Biochemist: The target is a bacterial Knr4/Smi1-like domain-containing protein.

Target sequence: MVVEFFKKINKGDYKALKISLTKNQIENLMPFYFEGKEEFILFYLTFNGVYFPKGAKISTESFLDVDEDEYYELELEYIYDIEYILEIKEAIKEQSEEVKKFAETHIPFARNAGGNDFFIEIPTGKIKYVSWEYGIEDGLIEVAPSFKDFCGAIEPW

Starting minibinder: MSLKDRIVDILERYGGLEDARYEVERFYRMKDYDPEGDDEASDDEIIDSFIDFLRRKLRFAERYVDDDEGEFEVESYRRAIEALRERFGRR

This is the structural model for those sequences.
């Protein structure tokens, strides 16, 4: 049975980075609990990372609260293979104490060509984006309510 | 000729990137640089930023190389970076 993760971007516009993993491998590498983790596991059972060779984007417009009208269109280049998630999570701690604290409750799982990261918030499963130029305080953007919603909102660049 | 067009020309003539114009245009869109001339970013800042962009792509390609296609991609980014450094006088 084929599970569709991407609703708005065609199969020709992305490709898998590495051989997919077993459930046990994913759970051992990613022991953190967050809401919607089952969908994250299903994703990594199918794709161990994804690359968008022509780029992709995600608009926050679909996820605005009732009274919000400001939204962002964010560029996306790849979703990390699971081992790289762990490497990046450790590496960003060297940036500052502020980022080190942030990394304790946020899992970096995707990046754009500008080197900015998308995160899963622990334990809520909400998707965040950080523009490193502006730092956590000024550069943090709410992207999507879940990993599933994030994947379903990805569009061609 | 704009800086953008000079970068594309260098990459098409001396670099190895198959779709150089697309990559340069994507970079400009991502950074929100004015393709006709930017008031806030100097040419040097844009050139250095673009070389950093290519270096990130190179590191990504190097991580996943496992066949001839991947090796070609790695070499393409290396050639592109070298061409830009030579033509714009970078060390």
């Amino acid at each position: 049975m084929v599970v569709e993760f991407f609703k708005k971007i065609n199969k020709g516009d992305y490709k898998a980075l590495k051989i997919s993993l077993t459930k046990n491998q994913i759970e051992n590498l990613m022991p953190f609990y967050f809401e919607g983790k089952e969908e994250f596991i299903l994703f990594y059972l199918t794709f161990n990372g994804v690359y968008f060779p022509k780029g992709a984007k995600i608009s926050t417009e679909s996820f605005l609260d009732v009274d919000e009208d400001e939204y962002y269109e964010l560029e996306l280049e790849y979703i990390y293979d699971i081992e790289y998630i762990l490497e990046i999570k450790e590496a960003i701690k060297e940036q500052s104490e502020e980022v080190k604290k942030f990394a304790e409750t946020h899992i970096p799982f995707a990046r754009n060509a500008g080197g900015n990261d998308f995160f899963i918030e622990i334990p809520t499963g909400k998707i965040k984006y950080v523009s490193w130029e502006y730092g956590i305080e000024d550069g943090l953007i709410e992207v999507a309510p879940s990993f599933k919603d994030f994947c379903g909102a990805i569009e061609p660049w | 000729m704009s800086l953008k067009d000079r970068i594309v020309d260098i990459l098409e003539r001396y670099g190895g990137l198959e779709d150089a114009r697309y990559e340069v245009e994507r970079f400009y869109r991502m950074k929100d640089y004015d393709p006709e001339g930017d008031d806030e970013a100097s040419d040097d800042e844009i050139i250095d930023s673009f070389i950093d962009f290519l270096r990130r792509k190179l590191r990504f390609a190097e991580r996943y190389v496992d066949d001839d296609e991947g090796e070609f991609e790695v070499e393409s980014y290396r050639r592109a970076i070298e061409a830009l450094r030579e033509r714009f006088g970078r060390r």

Structural biologist: All structures and binding changes here are computational predictions, not measurements.

Biochemist: Binder Tyr64, in helix 3, rests against the target's Leu17, Lys18 and Asp81, hydrogen-bonding to the last. Does Y64E compromise recognition?

Structural biologist: Yes, predicted recognition is badly compromised, and no reliable bound structure emerges. Glutamate probably sacrifices the ring's packing while bringing negative charge near Asp81. Tyrosine stays.

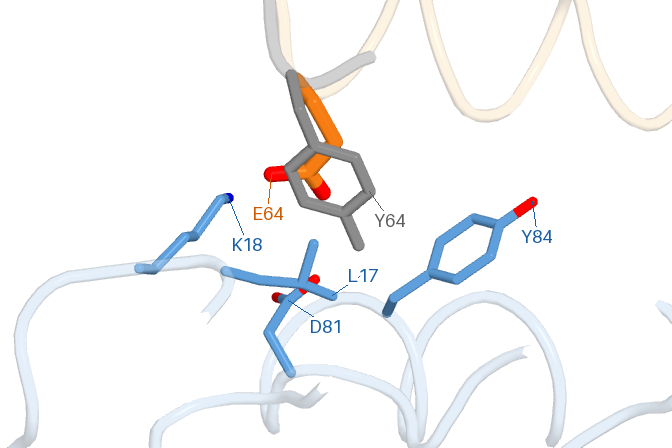
Y64E beside target Leu17, Lys18, Asp81 and Tyr84, with the old side chain gray, the new orange and target residues blue. These views use one predicted model apiece and draw its polar contacts as dashes; the text goes by what most predictions agree on, which may be fewer bonds.

Biochemist: Binder Arg56, also in helix 3, hydrogen-bonds to the target's Ala113 backbone and touches Gly114 and Gly115. Is R56D expected to increase affinity?

Structural biologist: Yes, an increase is expected. Aspartate trades those contacts for a salt bridge with target Arg111, so complementary charge may explain it. This becomes the best design so far.

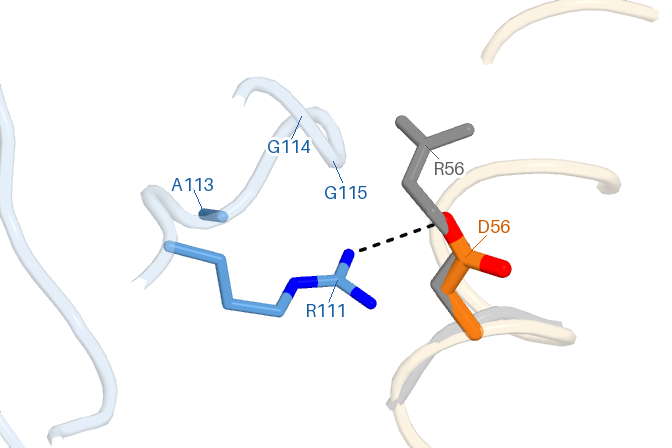
R56D near target Arg111, Ala113, Gly114 and Gly115.

Biochemist: One turn along, binder Phe60 sits against target Tyr78, Tyr80, Tyr84 and Arg111. Is F60L likely to strengthen binding?

Structural biologist: Yes, likely, and it carries forward. Leucine loses Tyr80, but binder Tyr64 gains contacts with target Tyr78 and the Asp81 backbone. A smaller hydrophobic side chain may let the helix settle better.

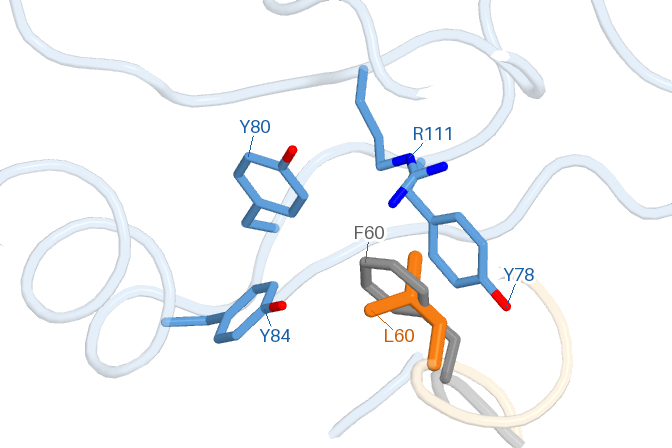
F60L among target Tyr78, Tyr80, Tyr84 and Arg111.

Biochemist: Binder Arg26, in helix 2, pairs with target Glu75 and Glu77 and touches Ala113. Asp44 has no stable contact, while Asp56 and Leu60 sit as described. How is binding affected by R26W, D44E, D56R and L60M together?

Structural biologist: Very positively in the prediction, making this the best design so far. Trp26 lies against target Lys54, Gly55, Glu75, Glu77, Ala113 and Trp157, and hydrogen-bonds to Glu75. Met60 reaches Tyr80, and Glu44 stays uninvolved. Arg56 regains the Ala113 backbone, though its charge lies near Arg111. Tryptophan's broad surface is a plausible contributor, but no replacement can be credited individually.

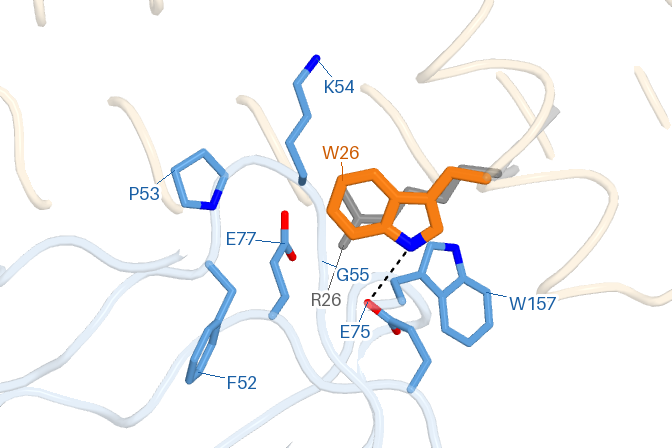
R26W with target Phe52, Pro53, Lys54, Gly55, Glu75, Glu77 and Trp157.

Biochemist: Binder Met30, in helix 2, lies on target Ala113 and Gly114. Should I prioritize M30H?

Structural biologist: No, predicted binding falls steeply. Histidine hydrogen-bonds to target Glu75, but leaves Ala113, and binder Trp26 and Arg29 lose contacts with target Trp157. A polar ring seems a poor substitute for a flexible hydrophobic chain here.

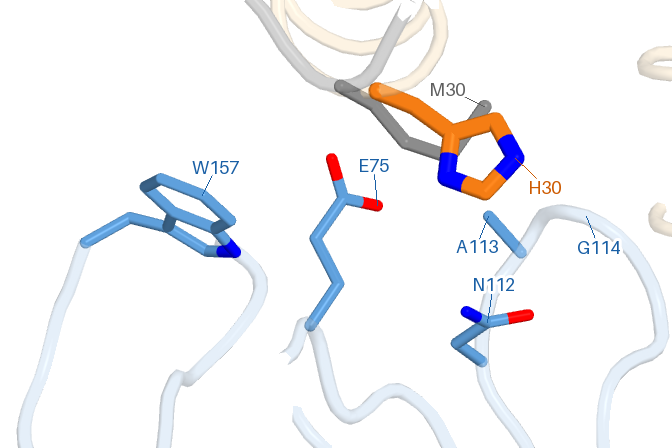
M30H near target Glu75, Asn112, Ala113, Gly114 and Trp157.

Biochemist: Binder Met60 nestles among the target's three tyrosines and Arg111. What does M60Y do to affinity?

Structural biologist: It sharply reduces predicted affinity, leaving no trustworthy placement for the binder. Since leucine also outperforms phenylalanine, this site may accommodate rigid rings poorly, especially with an added hydroxyl.

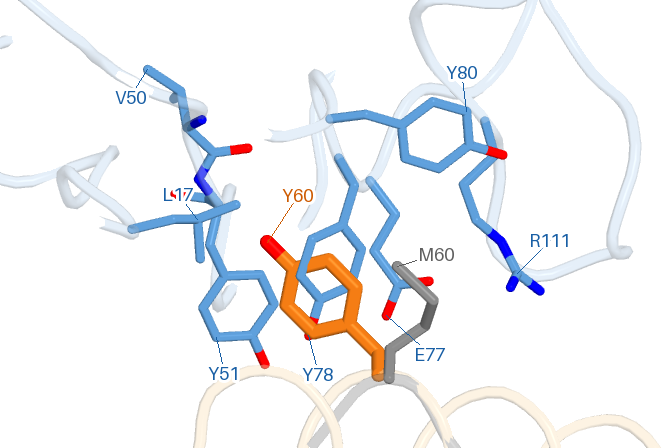
M60Y, superimposed on the earlier design's pose, near target Tyr78, Tyr80 and Arg111.

Biochemist: Binder Arg29 contacts target Trp157 and hydrogen-bonds to its backbone. Met60 occupies the tyrosine patch, Ala61 grazes Tyr78, and Arg63 touches Tyr84 and pairs with Asp81 and Glu87. Does combining R29K, M60S, A61P and R63L compromise recognition?

Structural biologist: Yes, severely in the prediction, with no dependable complex. Serine offers little packing, proline can disrupt helix 3, and leucine cannot form salt bridges. Any of the replacements could contribute.

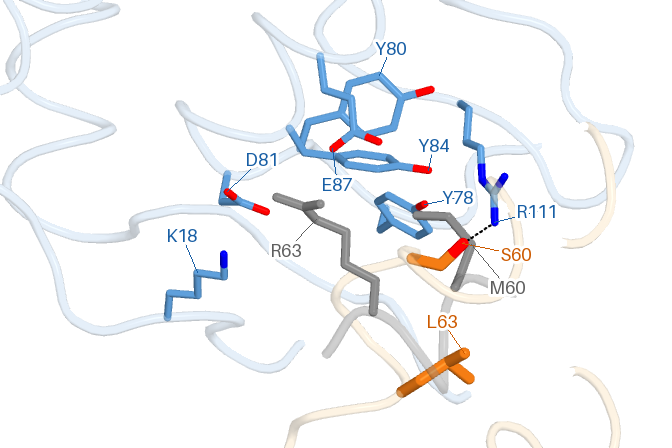
M60S and R63L near target Tyr78, Tyr80, Asp81, Tyr84, Glu87 and Arg111.

Biochemist: Besides Arg29 and Ala61, the binder has Phe53 against target Ala113, and its own Glu73, in helix 4, hydrogen-bonded to target Tyr51. Are R29K, F53Y, A61E and E73R together expected to increase affinity?

Structural biologist: No, a large decrease is expected. Tyr53 keeps Ala113, but Lys29 only brushes Trp157, and neither Glu61 nor Arg73 holds a contact. Binder Tyr22 and Trp26 also leave target Lys54. Helix 2 appears to loosen, though I can't single out a cause.

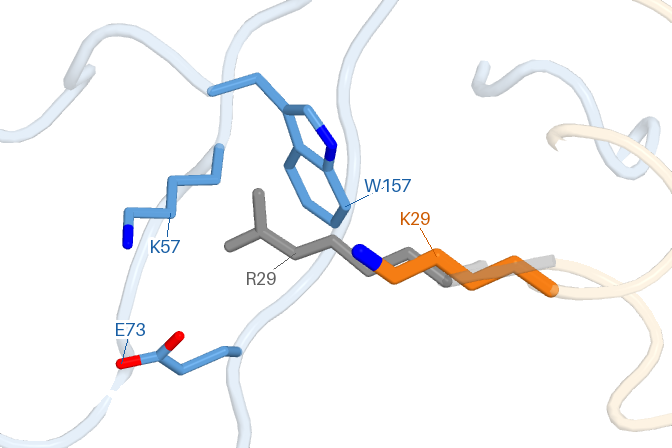
R29K near target Lys57, Glu73 and Trp157.

Biochemist: Binder Met30 and Phe53 both touch target Ala113, Lys57 pairs with target Glu77, and Ala61 skims Tyr78. Is combining M30E, F53H, K57S and A61S likely to strengthen binding?

Structural biologist: No, it probably weakens it greatly. His53 hydrogen-bonds to the Ala113 backbone, but Glu30 and both serines hardly reach the target, and the salt bridge disappears. Binder Tyr22 gains a hydrogen bond to Trp157, while it and Trp26 lose Lys54. The combined losses may outweigh the new bonds.

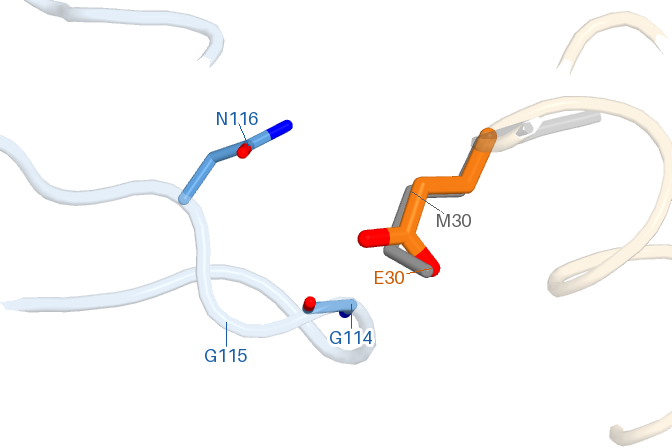
M30E near target Gly114, Gly115 and Asn116, with the old binder superimposed on the new pose.

Biochemist: Binder Asp19, in a loop, just brushes target Lys54. How is binding affected by D19I?

Structural biologist: Negatively, according to the prediction. Isoleucine finds no lasting contact, and binder Glu73 loses its hydrogen bond to target Tyr51. Removing a negative charge near Lys54 might matter, but the contacts offer no clear explanation.

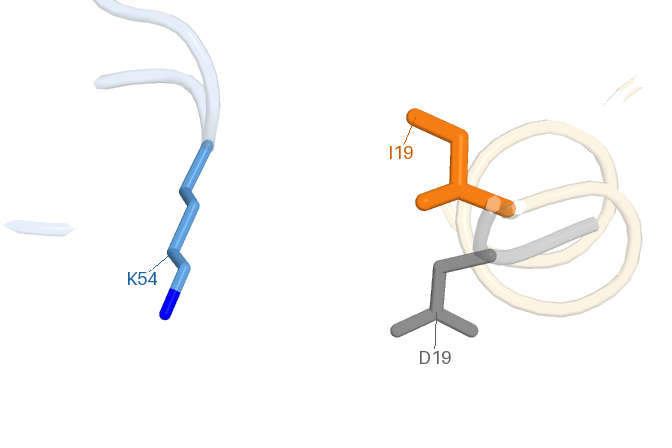
D19I near target Lys54.

Biochemist: Back to binder Met30, on target Ala113 and Gly114. Should I prioritize M30D?

Structural biologist: No, computed binding drops heavily. Aspartate loses that packing and lies near target Glu75, which probably repels it. As with histidine, binder Trp26 and Arg29 lose contacts with Trp157.

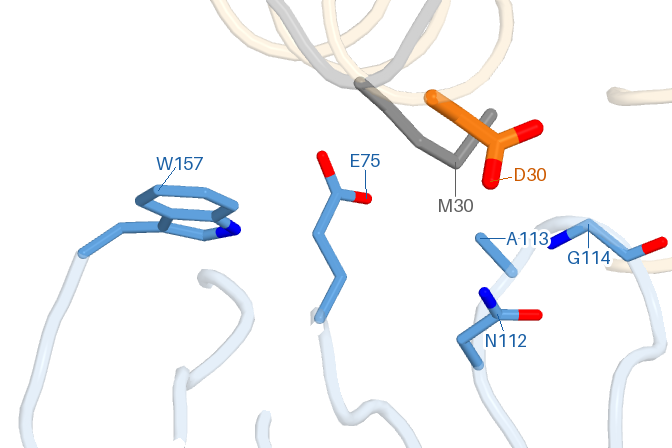
M30D near target Glu75, Asn112, Ala113, Gly114 and Trp157.

Biochemist: With that methionine still on Ala113 and Gly114, what does M30L do to affinity?

Structural biologist: It raises predicted affinity, giving a new best design so far. Leucine fits against target Glu75 and Ala113, and binder Arg29 gains a salt bridge with target Glu73. The position seems to favor hydrophobic side chains, with branched leucine perhaps fitting more snugly.

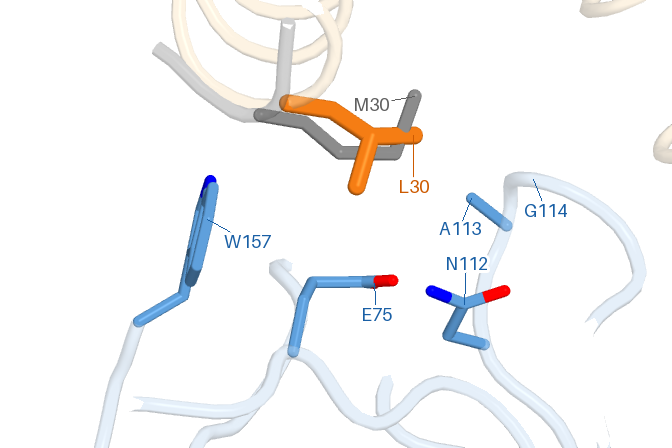
M30L near target Glu75, Asn112, Ala113, Gly114 and Trp157.

Biochemist: Binder Arg59, in helix 3, has no persistent target contact in this design. Does R59E compromise recognition?

Structural biologist: No, predicted recognition is essentially unaffected. Glutamate finds no partner either, which may be why reversing the charge matters so little. Arginine stays.

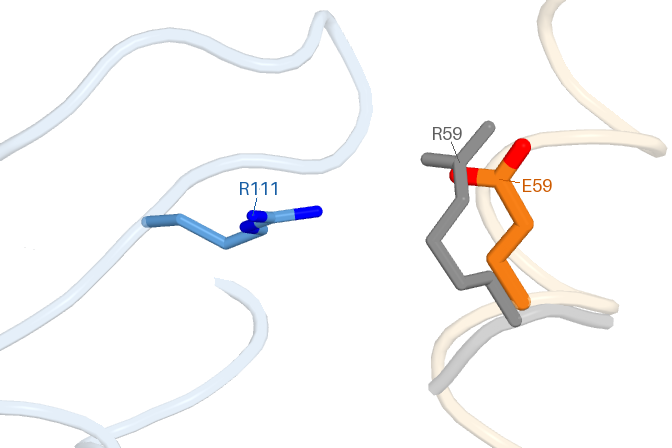
R59E near target Arg111.

Biochemist: Binder Phe53 touches target Ala113 and Arg59 is unengaged, while binder Glu73 hydrogen-bonds to target Tyr51 and Tyr77 grazes it. Are F53L, R59N, E73A and Y77S together expected to increase affinity?

Structural biologist: No, a large decrease is expected, with no credible binding arrangement. Smaller side chains could cost interface contacts or destabilize the binder's fold, but their separate effects are unresolved.

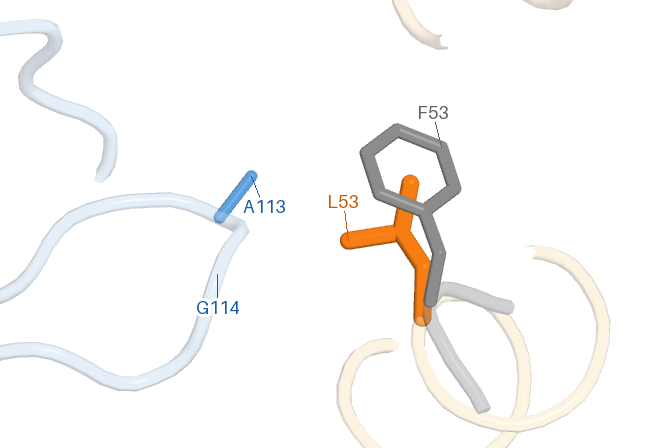
F53L, superimposed on the earlier design's pose, near target Ala113 and Gly114.

Biochemist: Binder Ala80, in helix 4, makes no regular target contact. Is A80S likely to strengthen binding?

Structural biologist: No, it's probably neutral, so alanine stays. Serine is equally uninvolved. Binder Glu69 and Glu73 lose their links to target Lys15 and Tyr51, suggesting those contribute little.

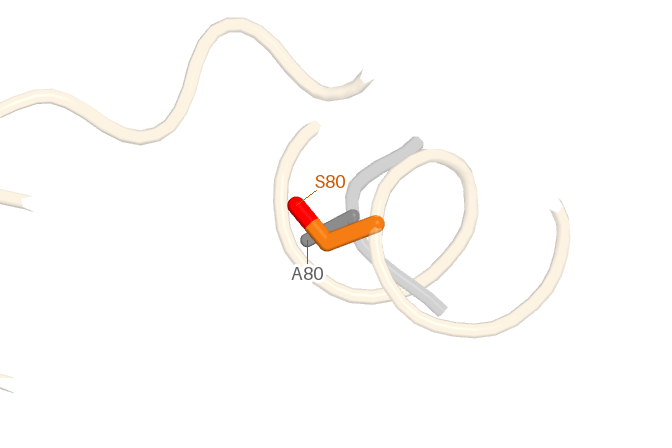
A80S, with no target residue close enough to draw.

Biochemist: Binder Asp9, in helix 1, also lacks a stable target contact. How is binding affected by D9E?

Structural biologist: It isn't, really, in the prediction. Glutamate keeps the charge and remains away from the target, so the replacement isn't adopted.

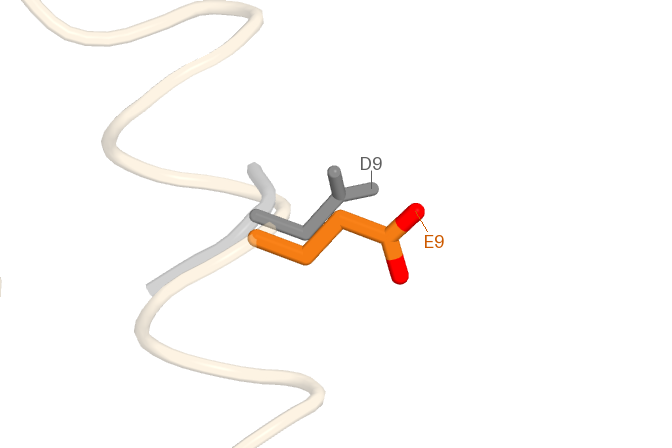
D9E, with no target residue near enough to show.

Biochemist: Which design is best overall?

Structural biologist: The one obtained with M30L. It differs from the start by R26W, M30L, D44E and F60M, and is predicted to bind far better, with a confidently modelled interface.

Final sequence: MSLKDRIVDILERYGGLEDARYEVEWFYRLKDYDPEGDDEASDEEIIDSFIDFLRRKLRMAERYVDDDEGEFEVESYRRAIEALRERFGRR

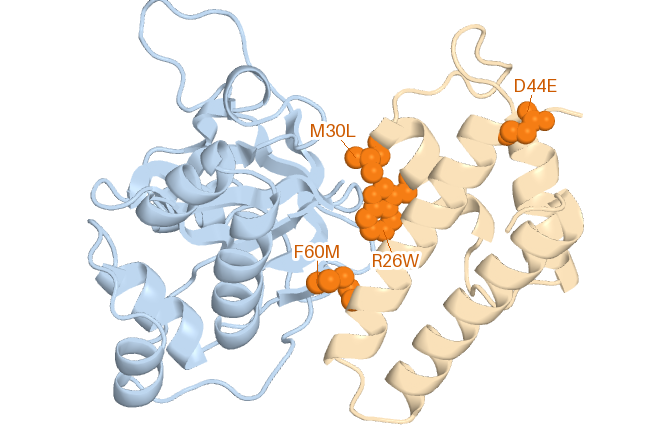
The final complex, with the target pale blue, the binder pale orange and side chains that differ from the start as orange spheres.

Biochemist: What does this target want from a binder?

Structural biologist: The predictions favor an interface carried by helices 2 and 3. On helix 2, that means hydrophobic leucine at 30 against target Ala113, and a broad tryptophan at 26, though that arrives only alongside other replacements. Binder Tyr22 holds target Lys54, and Arg29 reaches target Trp157 and Glu73.

On helix 3, they favor leucine or methionine at 60 in the tyrosine patch, and tyrosine at 64 for packing and hydrogen bonding to target Asp81. Binder Lys57 and Arg63 complement the target's acidic residues and Phe53 covers Ala113, although none is tested alone. At 56, aspartate beats arginine in the only direct comparison, even though the best design carries arginine.

They argue against histidine or acidic residues at 30, aromatic rings at 60, glutamate at 64, isoleucine at 19 and proline within helix 3, the last seen only in combination. The single replacements at 9, 59 and 80 make little predicted difference.